The binder covers a surface rich in aromatic side chains, spread across the helices, strands and loops of a nuclear transport factor 2 family protein from Bacteroidota.

Target sequence: MNTKTIFISLLLPFLFFKSFAQSAIDSLAIENTCRNYIEGWKEGDLEKISAAVSPELVKRTVMVDGESKSYTSGMSYSLFRTFSRTSRNGIQMQDFLPEEEFSYEVLIYDIMGDFAVAKTIVPKYGFFDYCQLAKFDGEWKIFNILWGWMPQQQL

Starting binder, a four-helix minibinder of 67 residues: SKKKEFLQRVAAQQGPALARALKEAIDEDDDTVAKMMKKLMGGADDDAVAEFMTHYRRLKPIAKKYD

Predicted starting complex, target first:
Amino acid sequence: MNTKTIFISLLLPFLFFKSFAQSAIDSLAIENTCRNYIEGWKEGDLEKISAAVSPELVKRTVMVDGESKSYTSGMSYSLFRTFSRTSRNGIQMQDFLPEEEFSYEVLIYDIMGDFAVAKTIVPKYGFFDYCQLAKFDGEWKIFNILWGWMPQQQL
Amino acid sequence: SKKKEFLQRVAAQQGPALARALKEAIDEDDDTVAKMMKKLMGGADDDAVAEFMTHYRRLKPIAKKYD
Repeated sequence: MNTKTIFISLLLPFLFFKSFAQSAIDSLAIENTCRNYIEGWKEGDLEKISAAVSPELVKRTVMVDGESKSYTSGMSYSLFRTFSRTSRNGIQMQDFLPEEEFSYEVLIYDIMGDFAVAKTIVPKYGFFDYCQLAKFDGEWKIFNILWGWMPQQQL
Repeated sequence: SKKKEFLQRVAAQQGPALARALKEAIDEDDDTVAKMMKKLMGGADDDAVAEFMTHYRRLKPIAKKYD
């Protein structure tokens, strides 16, 4: 093995380690953003919501109407925030969502510089969110959501 | 029950106020529900109430299916 081959062999592991460290930092920040989104809405915590989502958030799903026609169902940032605020009245959430049954998962699918895609899943209540994230002034925020019901929950 | 599970999912993703309307106000006419929701939402703007009622009208037949 010549001197150039030895040097290249040592440099590549160092560059990989630095790239891995940056990816881990971004992964933690993106996961925290997604946790703030789910927990903020559930708890009615407007500070968590503001940390998690852009005010220009677009949250949509595709539903089927009574005539079997597909349509886009959208939730504005204003309505999303209003629902979260009213959930802070506590009693309404307790009527529907017992604490010991609530759980969620965050799955990061890809990070491309200052852009990312992730998924949040609440399996006991049968829904998921596909989240698109970007950095806004150095902070990871969700700005697009496509959500839906998981198939086995559609009886 | 299937209705309880459905209402839990609605409350989790779309809000407890919507789930409560489907549980407790489902026999009221839609105009009455809209007035109740405008008051409950602290005088929310008409666009937010209209958006809520769009969701409510779409989910109401599903909730009745599980009665």

Every structure here is computed, and every verdict on binding is inferred from those structures, with nothing measured. Each round mutates the template, meaning the best design so far, beginning with the starting binder. Target residues are always marked as such; all others are the binder's.

## Round 1

Does the A17L, E51S variant improve predicted binding?

Result: No, it is a regression. E51, on helix 4, hydrogen-bonds to the side chain and backbone of target S76 and rests against target M75 and L79. Serine may be too short to do likewise. A17, on helix 2, has no steady contact to lose. The variant cannot be placed reliably, so its contacts are unknown.

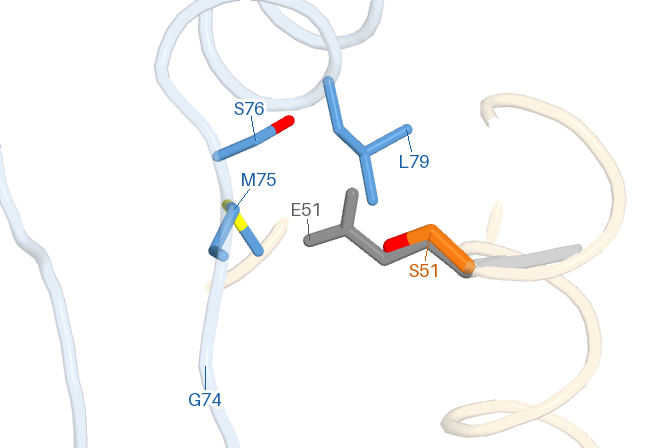
E51S overlaid on the template's pose near target M75, S76 and L79, with the old side chain gray, the new one orange and target residues blue. Here and below, any dashes link polar atoms that lie close in one sampled model; the text counts only contacts that most of the models share.

## Round 2

Do G15D and Y66H strengthen modelled binding?

Result: No, it gets weaker. In the template, loop residue G15 grazes target W41 and F83, while Y66 on helix 4 brushes target L155. The variant's position is uncertain, but a charged aspartate may fit poorly where glycine sits beside aromatic rings.

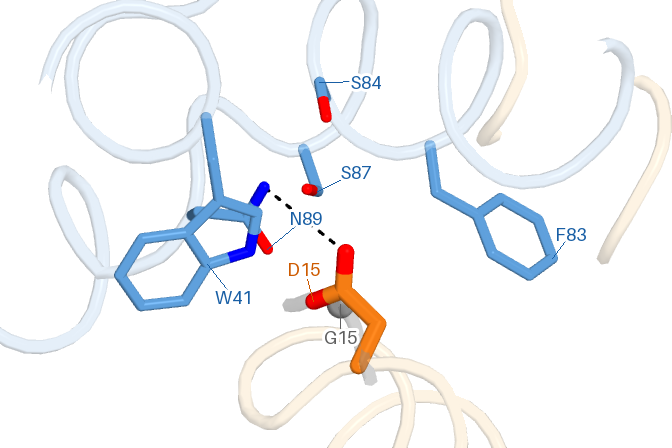
G15D with target W41, F83 and S87.

## Round 3

If we swap in Q13E, Q14F and E51L, is the binder expected to hold on any differently?

Result: Yes, it loses hold, and no dependable pose emerges. Q13, on helix 1, lies against target F127, W147 and W149 and hydrogen-bonds to target D129, which glutamate could repel. Q14 also touches target W147, and leucine cannot make E51's side-chain hydrogen bonds, so the blame may be shared.

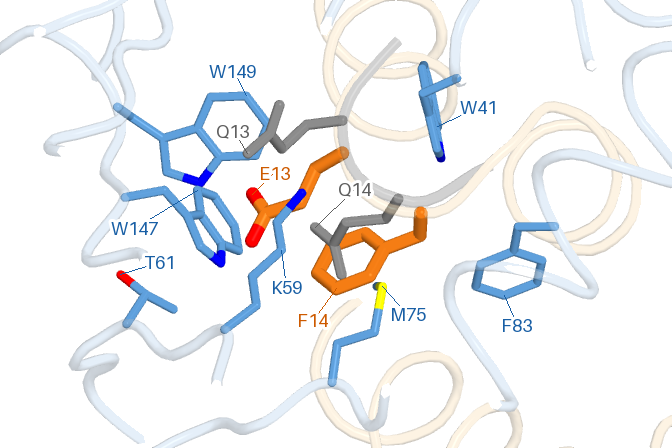
Q13E and Q14F overlaid on the template's pose near target K59, W147 and W149.

## Round 4

Do R20K and E51F undermine the template's predicted binding?

Result: Yes, they undermine it. R20, on helix 2, forms a salt bridge with target D95 and leans on target F96. Lysine keeps the charge with less reach, while phenylalanine cannot supply E51's hydrogen bonds to target S76. Either could matter; the variant's placement is too doubtful to tell.

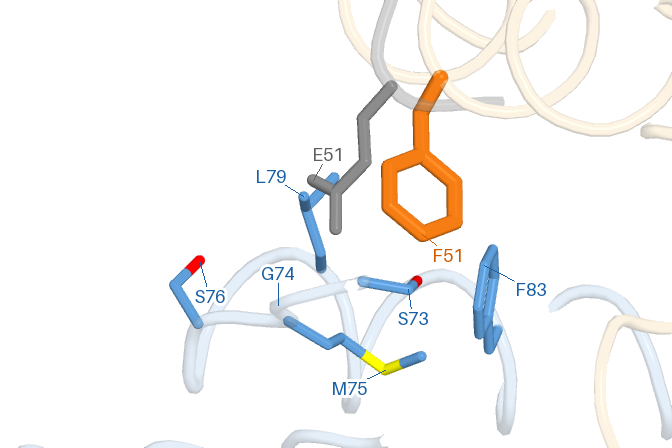
E51F with target M75, S76 and L79.

## Round 5

Is the Q14H, A17K, E51Q variant an improvement in computed binding?

Result: No, it is a step back, with no trustworthy pose. Histidine alters the side chain lying against target W147, and lysine adds charge where A17 has no steady partner. Glutamine preserves E51's size, so perhaps the bonds to target S76 benefit from a negative charge, though this round cannot isolate that.

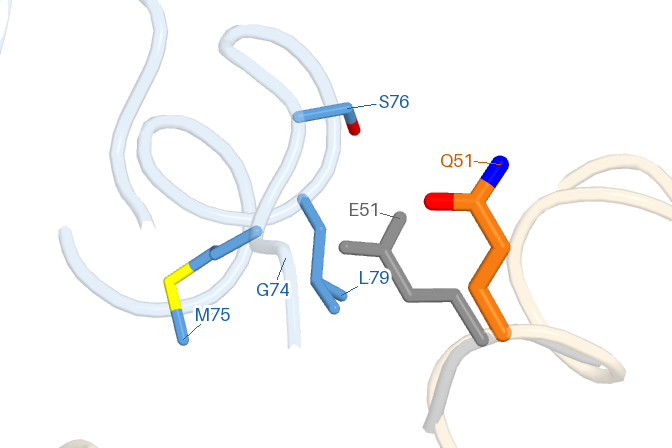
E51Q overlaid on the template's pose near target M75, S76 and L79.

## Round 6

Are V10T, G15Q and D45E predicted to strengthen binding?

Result: No, binding weakens. The original residues only skim the surface: V10 on helix 1 at target W149, G15 at target W41 and F83, and loop residue D45 at target S78. Without a reliable new pose, the contacts do not explain the loss, though the turn at position 15 may need glycine's flexibility.

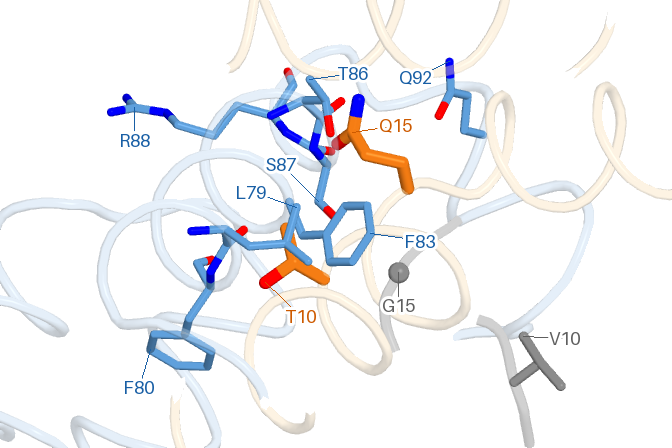
G15Q and V10T overlaid on the template's pose, with target F83, S87 and Q92.

## Round 7

With E51N and H55L swapped in, does the modelled hold change?

Result: Yes, it loosens, and the binder's position becomes unclear. H55, on helix 4, lightly touches target S73, G74 and L79 in the template. Leucine removes its polarity, while asparagine, shorter than E51 and uncharged, may fail to reach target S76.

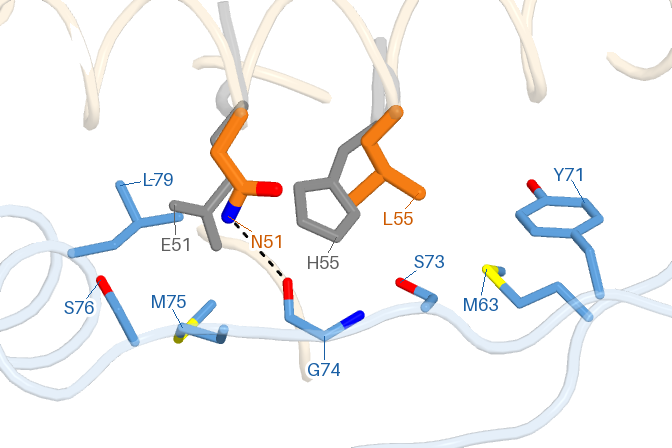
E51N and H55L with target S73, G74, S76 and L79.

## Round 8

Do Q8E and F52A undermine what the template is predicted to do well?

Result: No, they build on it by a wide margin, and this variant becomes the template. On helix 1, E8 still lies against target F96 and L97, but lacks Q8's contact with target Y125 and hydrogen bond to the target F96 backbone. On helix 4, A52 touches target F83, as F52 does in the starting binder.

Elsewhere, Q13 gains a hydrogen bond to target K59 and L18 meets target F83, while R9 loses a hydrogen bond to target Q153. Removing a bulky ring may let the binder settle better, but neither mutation can be credited alone.

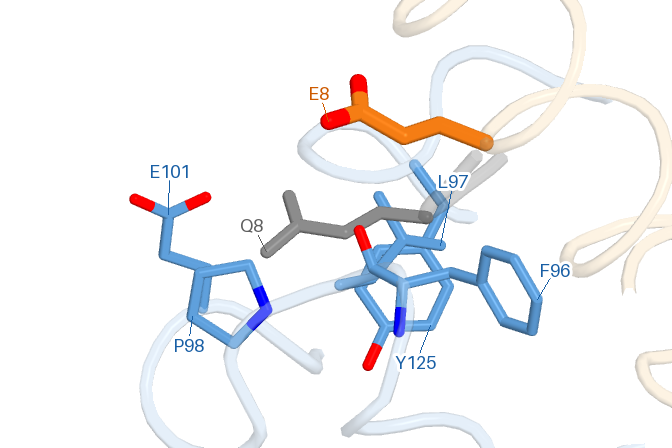
Q8E with target F96, L97 and Y125.

## Round 9

Does the Q14I, I26T variant represent a predicted improvement?

Result: No, a regression. Position 14 leaves target W147 for target M75 and F83, natural partners for hydrophobic isoleucine. L59 gains contact with target M63, but L18 loses target F83, so I14 may be competing for that ring. Loop position 26 has no steady contact before or after.

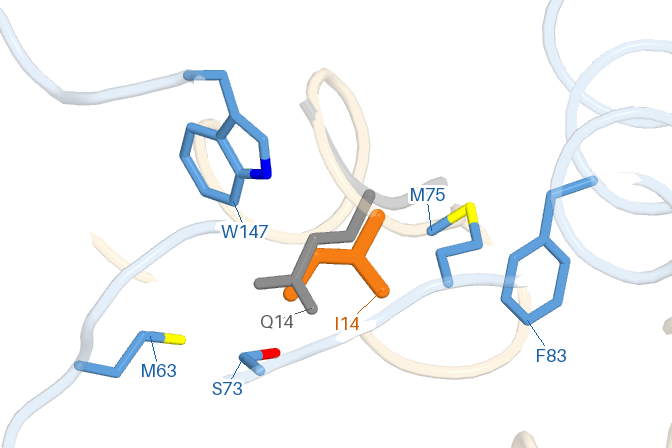
Q14I with target M75, F83 and W147.

## Round 10

Do E5M, A52Q and L59V strengthen computed binding?

Result: No, it stays about the same, and we keep the template. On helix 1, M5 rests on target L155, whereas E5 only grazes target Q152. Position 52 moves from target F83 to target L79, and position 59 on helix 4 still skims target M63 and Y71. Elsewhere, P16 gains target F83 as L18 and M41 lose it, suggesting exchanges that cancel out.

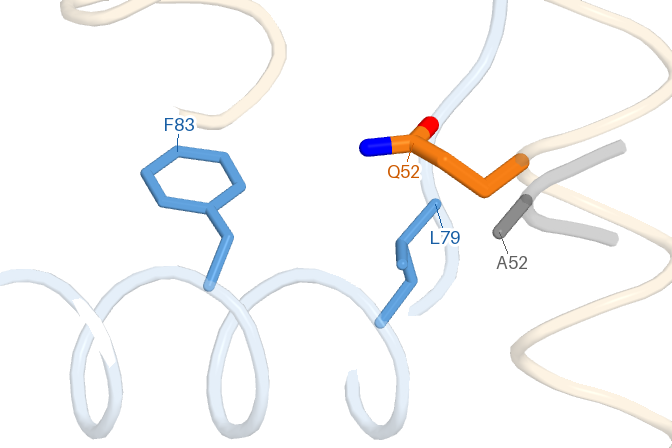
A52Q with target L79 and F83.

## Round 11

If we introduce A19F, M41D and A52Y, does the predicted grip differ?

Result: Yes, it is far weaker, with no credible pose. M41, on helix 3, lies against target T82 and F83, and its backbone hydrogen-bonds to target R85. Aspartate would bring charge into that largely nonpolar contact. The new rings may also crowd the places where A19 meets target F96 and A52 meets target F83.

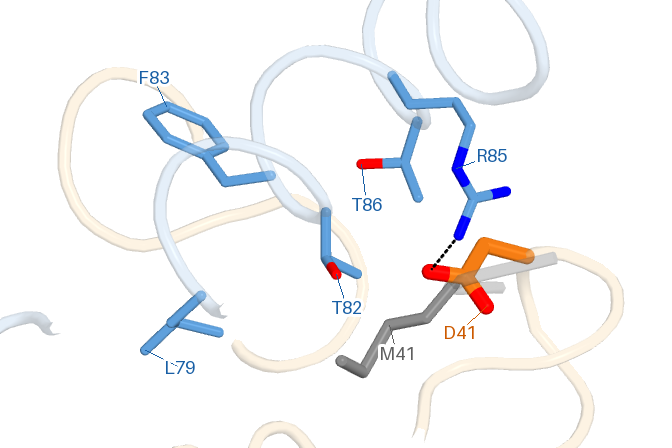
M41D with target T82, F83 and R85.

## Round 12

Do A12Y and H55F undercut the template's modelled binding?

Result: Yes, they do. A12, on helix 1, touches target F127; tyrosine keeps this, adds target W41, K42, M93, L97, F102 and V122, and makes a backbone hydrogen bond to target W41. F55 rests on target M75 and L79 but lacks the hydrogen bonds H55 makes to target S73 and G74 in this template. I62 also loses target D65. Broader contact is no guarantee of improvement, and the cause here remains unclear.

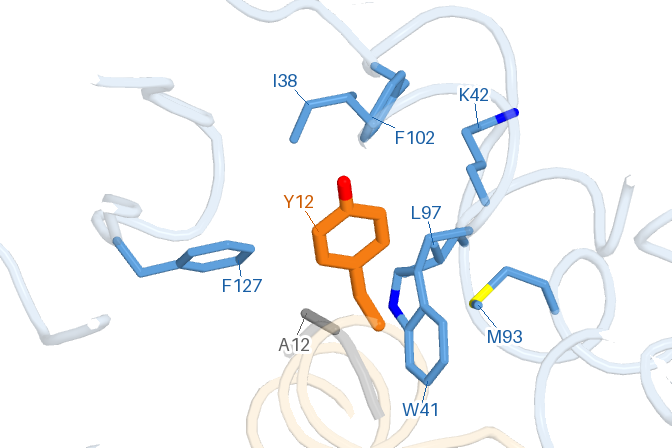
A12Y with target W41, M93, F102 and F127.

## Round 13

Does the A11S, L40K, K65R variant improve expected binding?

Result: No, it falls behind. Position 11 on helix 1 stays against target F96, and position 40 on helix 3 still brushes target T86. On helix 4, R65 meets target G66 more lightly than K65 does. Q13's hydrogen bond to target K59 and L18's contact with target F83 disappear. Perhaps a hydroxyl beside the target's aromatic ring shifts the fit.

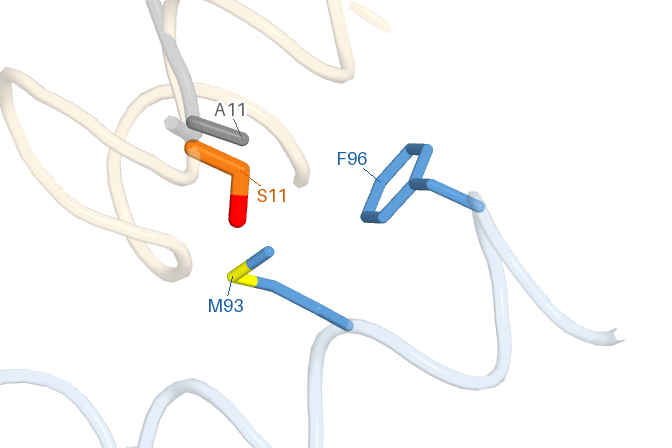
A11S with target M93 and F96.

## Round 14

Do Q13N and Q14L tighten predicted binding?

Result: No, it gets far weaker. Q13 hydrogen-bonds to target K59 and D129 amid aromatic rings. Asparagine offers the same amide on a chain one carbon shorter, and may fall short of those partners. Leucine also removes Q14's polarity beside target W147. There is no reliable pose to confirm either explanation.

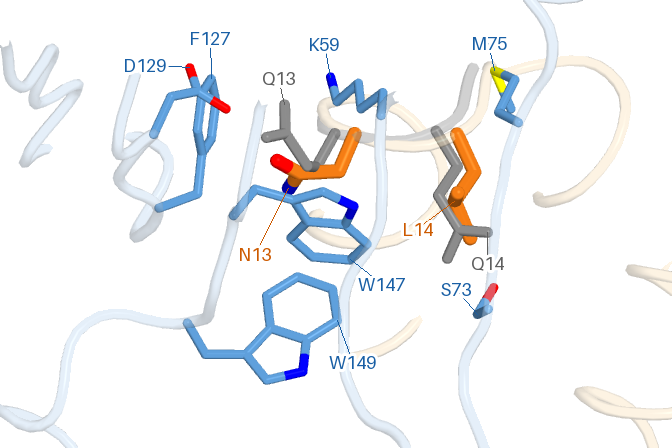
Q13N and Q14L with target K59, D129 and W147.

## Round 15

With R9H, A17S and E51P, does the modelled binder hold on any differently?

Result: Yes, it loses much of its hold and cannot be placed with confidence. In the template, R9 on helix 1 lies on target W149 and hydrogen-bonds to target Q152, while A17 touches target F83. Histidine shortens the former and serine makes the latter polar. Proline could both distort helix 4 and cost the bonds to target S76.

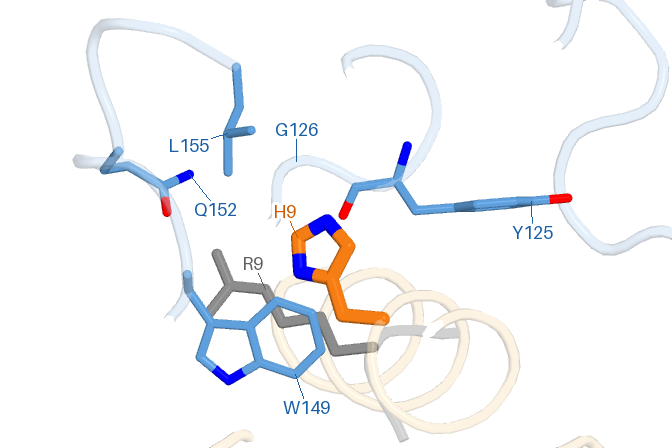
R9H with target W149 and Q152.

## Round 16

Do R9T and R58L undermine the template's computed hold?

Result: Yes, they weaken it. T9 keeps target W149 but lacks the hydrogen bond to target Q152. L58, on helix 4, keeps target Y71. Although A12 gains target L97, E8 loses target F96 and Q13 loses target W149. The arginines' length or charge may help seat the binder.

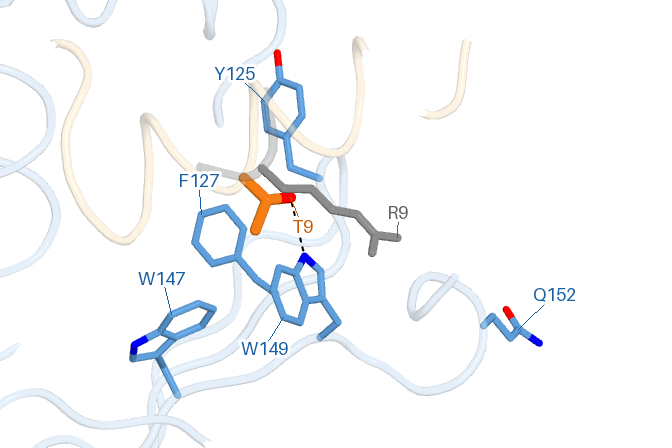
R9T with target W149 and Q152.

## Round 17

Does the E5A, A48D, H55M variant represent an improvement in predicted binding?

Result: Yes, a large one, and it becomes the template. On helix 4, A48 only grazes target S78 and L79; aspartate sits against both and hydrogen-bonds to target S78 and T82, whose hydroxyls suit a carboxylate. E51 also settles against target S76.

M55 trades histidine's hydrogen bonds for light contacts around target M75, A52 loses target F83, and position 5 shifts its faint touch from target Q152 to target L155. D48's bonds are a plausible source of the gain, but no variant isolates them.

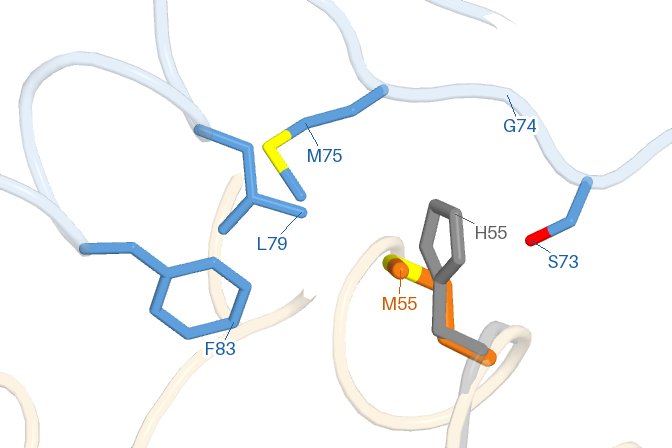
H55M with target S73, G74, M75 and L79.

## What the predictions favor

The best design overall carries Q8E and F52A together with E5A, A48D and H55M. It is predicted to bind far better than the start, with a confidently modelled interface.

Final sequence: SKKKAFLERVAAQQGPALARALKEAIDEDDDTVAKMMKKLMGGADDDDVAEAMTMYRRLKPIAKKYD

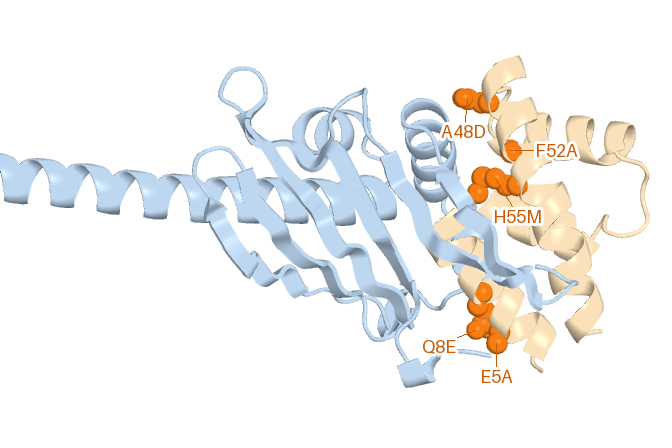
The final complex, with the target pale blue, the binder pale orange and side chains that differ from the start as orange spheres.

Because the mutations come in groups, preferences at single positions are inferences. On helix 1, the predictions favor a long, neutral amide at position 13, reaching target K59 and D129 among the aromatic rings, supported by Q14 at target S73 and W147 and R9 at target W149. Target F96 is covered by L7, E8, K23 and the small A11 and A19, while R20 supplies a positive charge for target D95. Target F83 takes the nonpolar L18 and M41.

On helix 4, they favor carboxylates facing hydroxyls: D48 at target S78 and T82, and E51 at target S76. R58 lies on target Y71 and pairs with target D65. Alanine or glutamine appears acceptable at position 52, as does methionine at position 55.

They weigh against combinations that replace Q13, Q14, G15 or E51, shorten R9, put a charge at position 41, or place large rings at positions 12, 19 or 52. In these models, the target wants modest nonpolar side chains against its rings, and polar ones long enough to reach its hydrogen-bonding groups.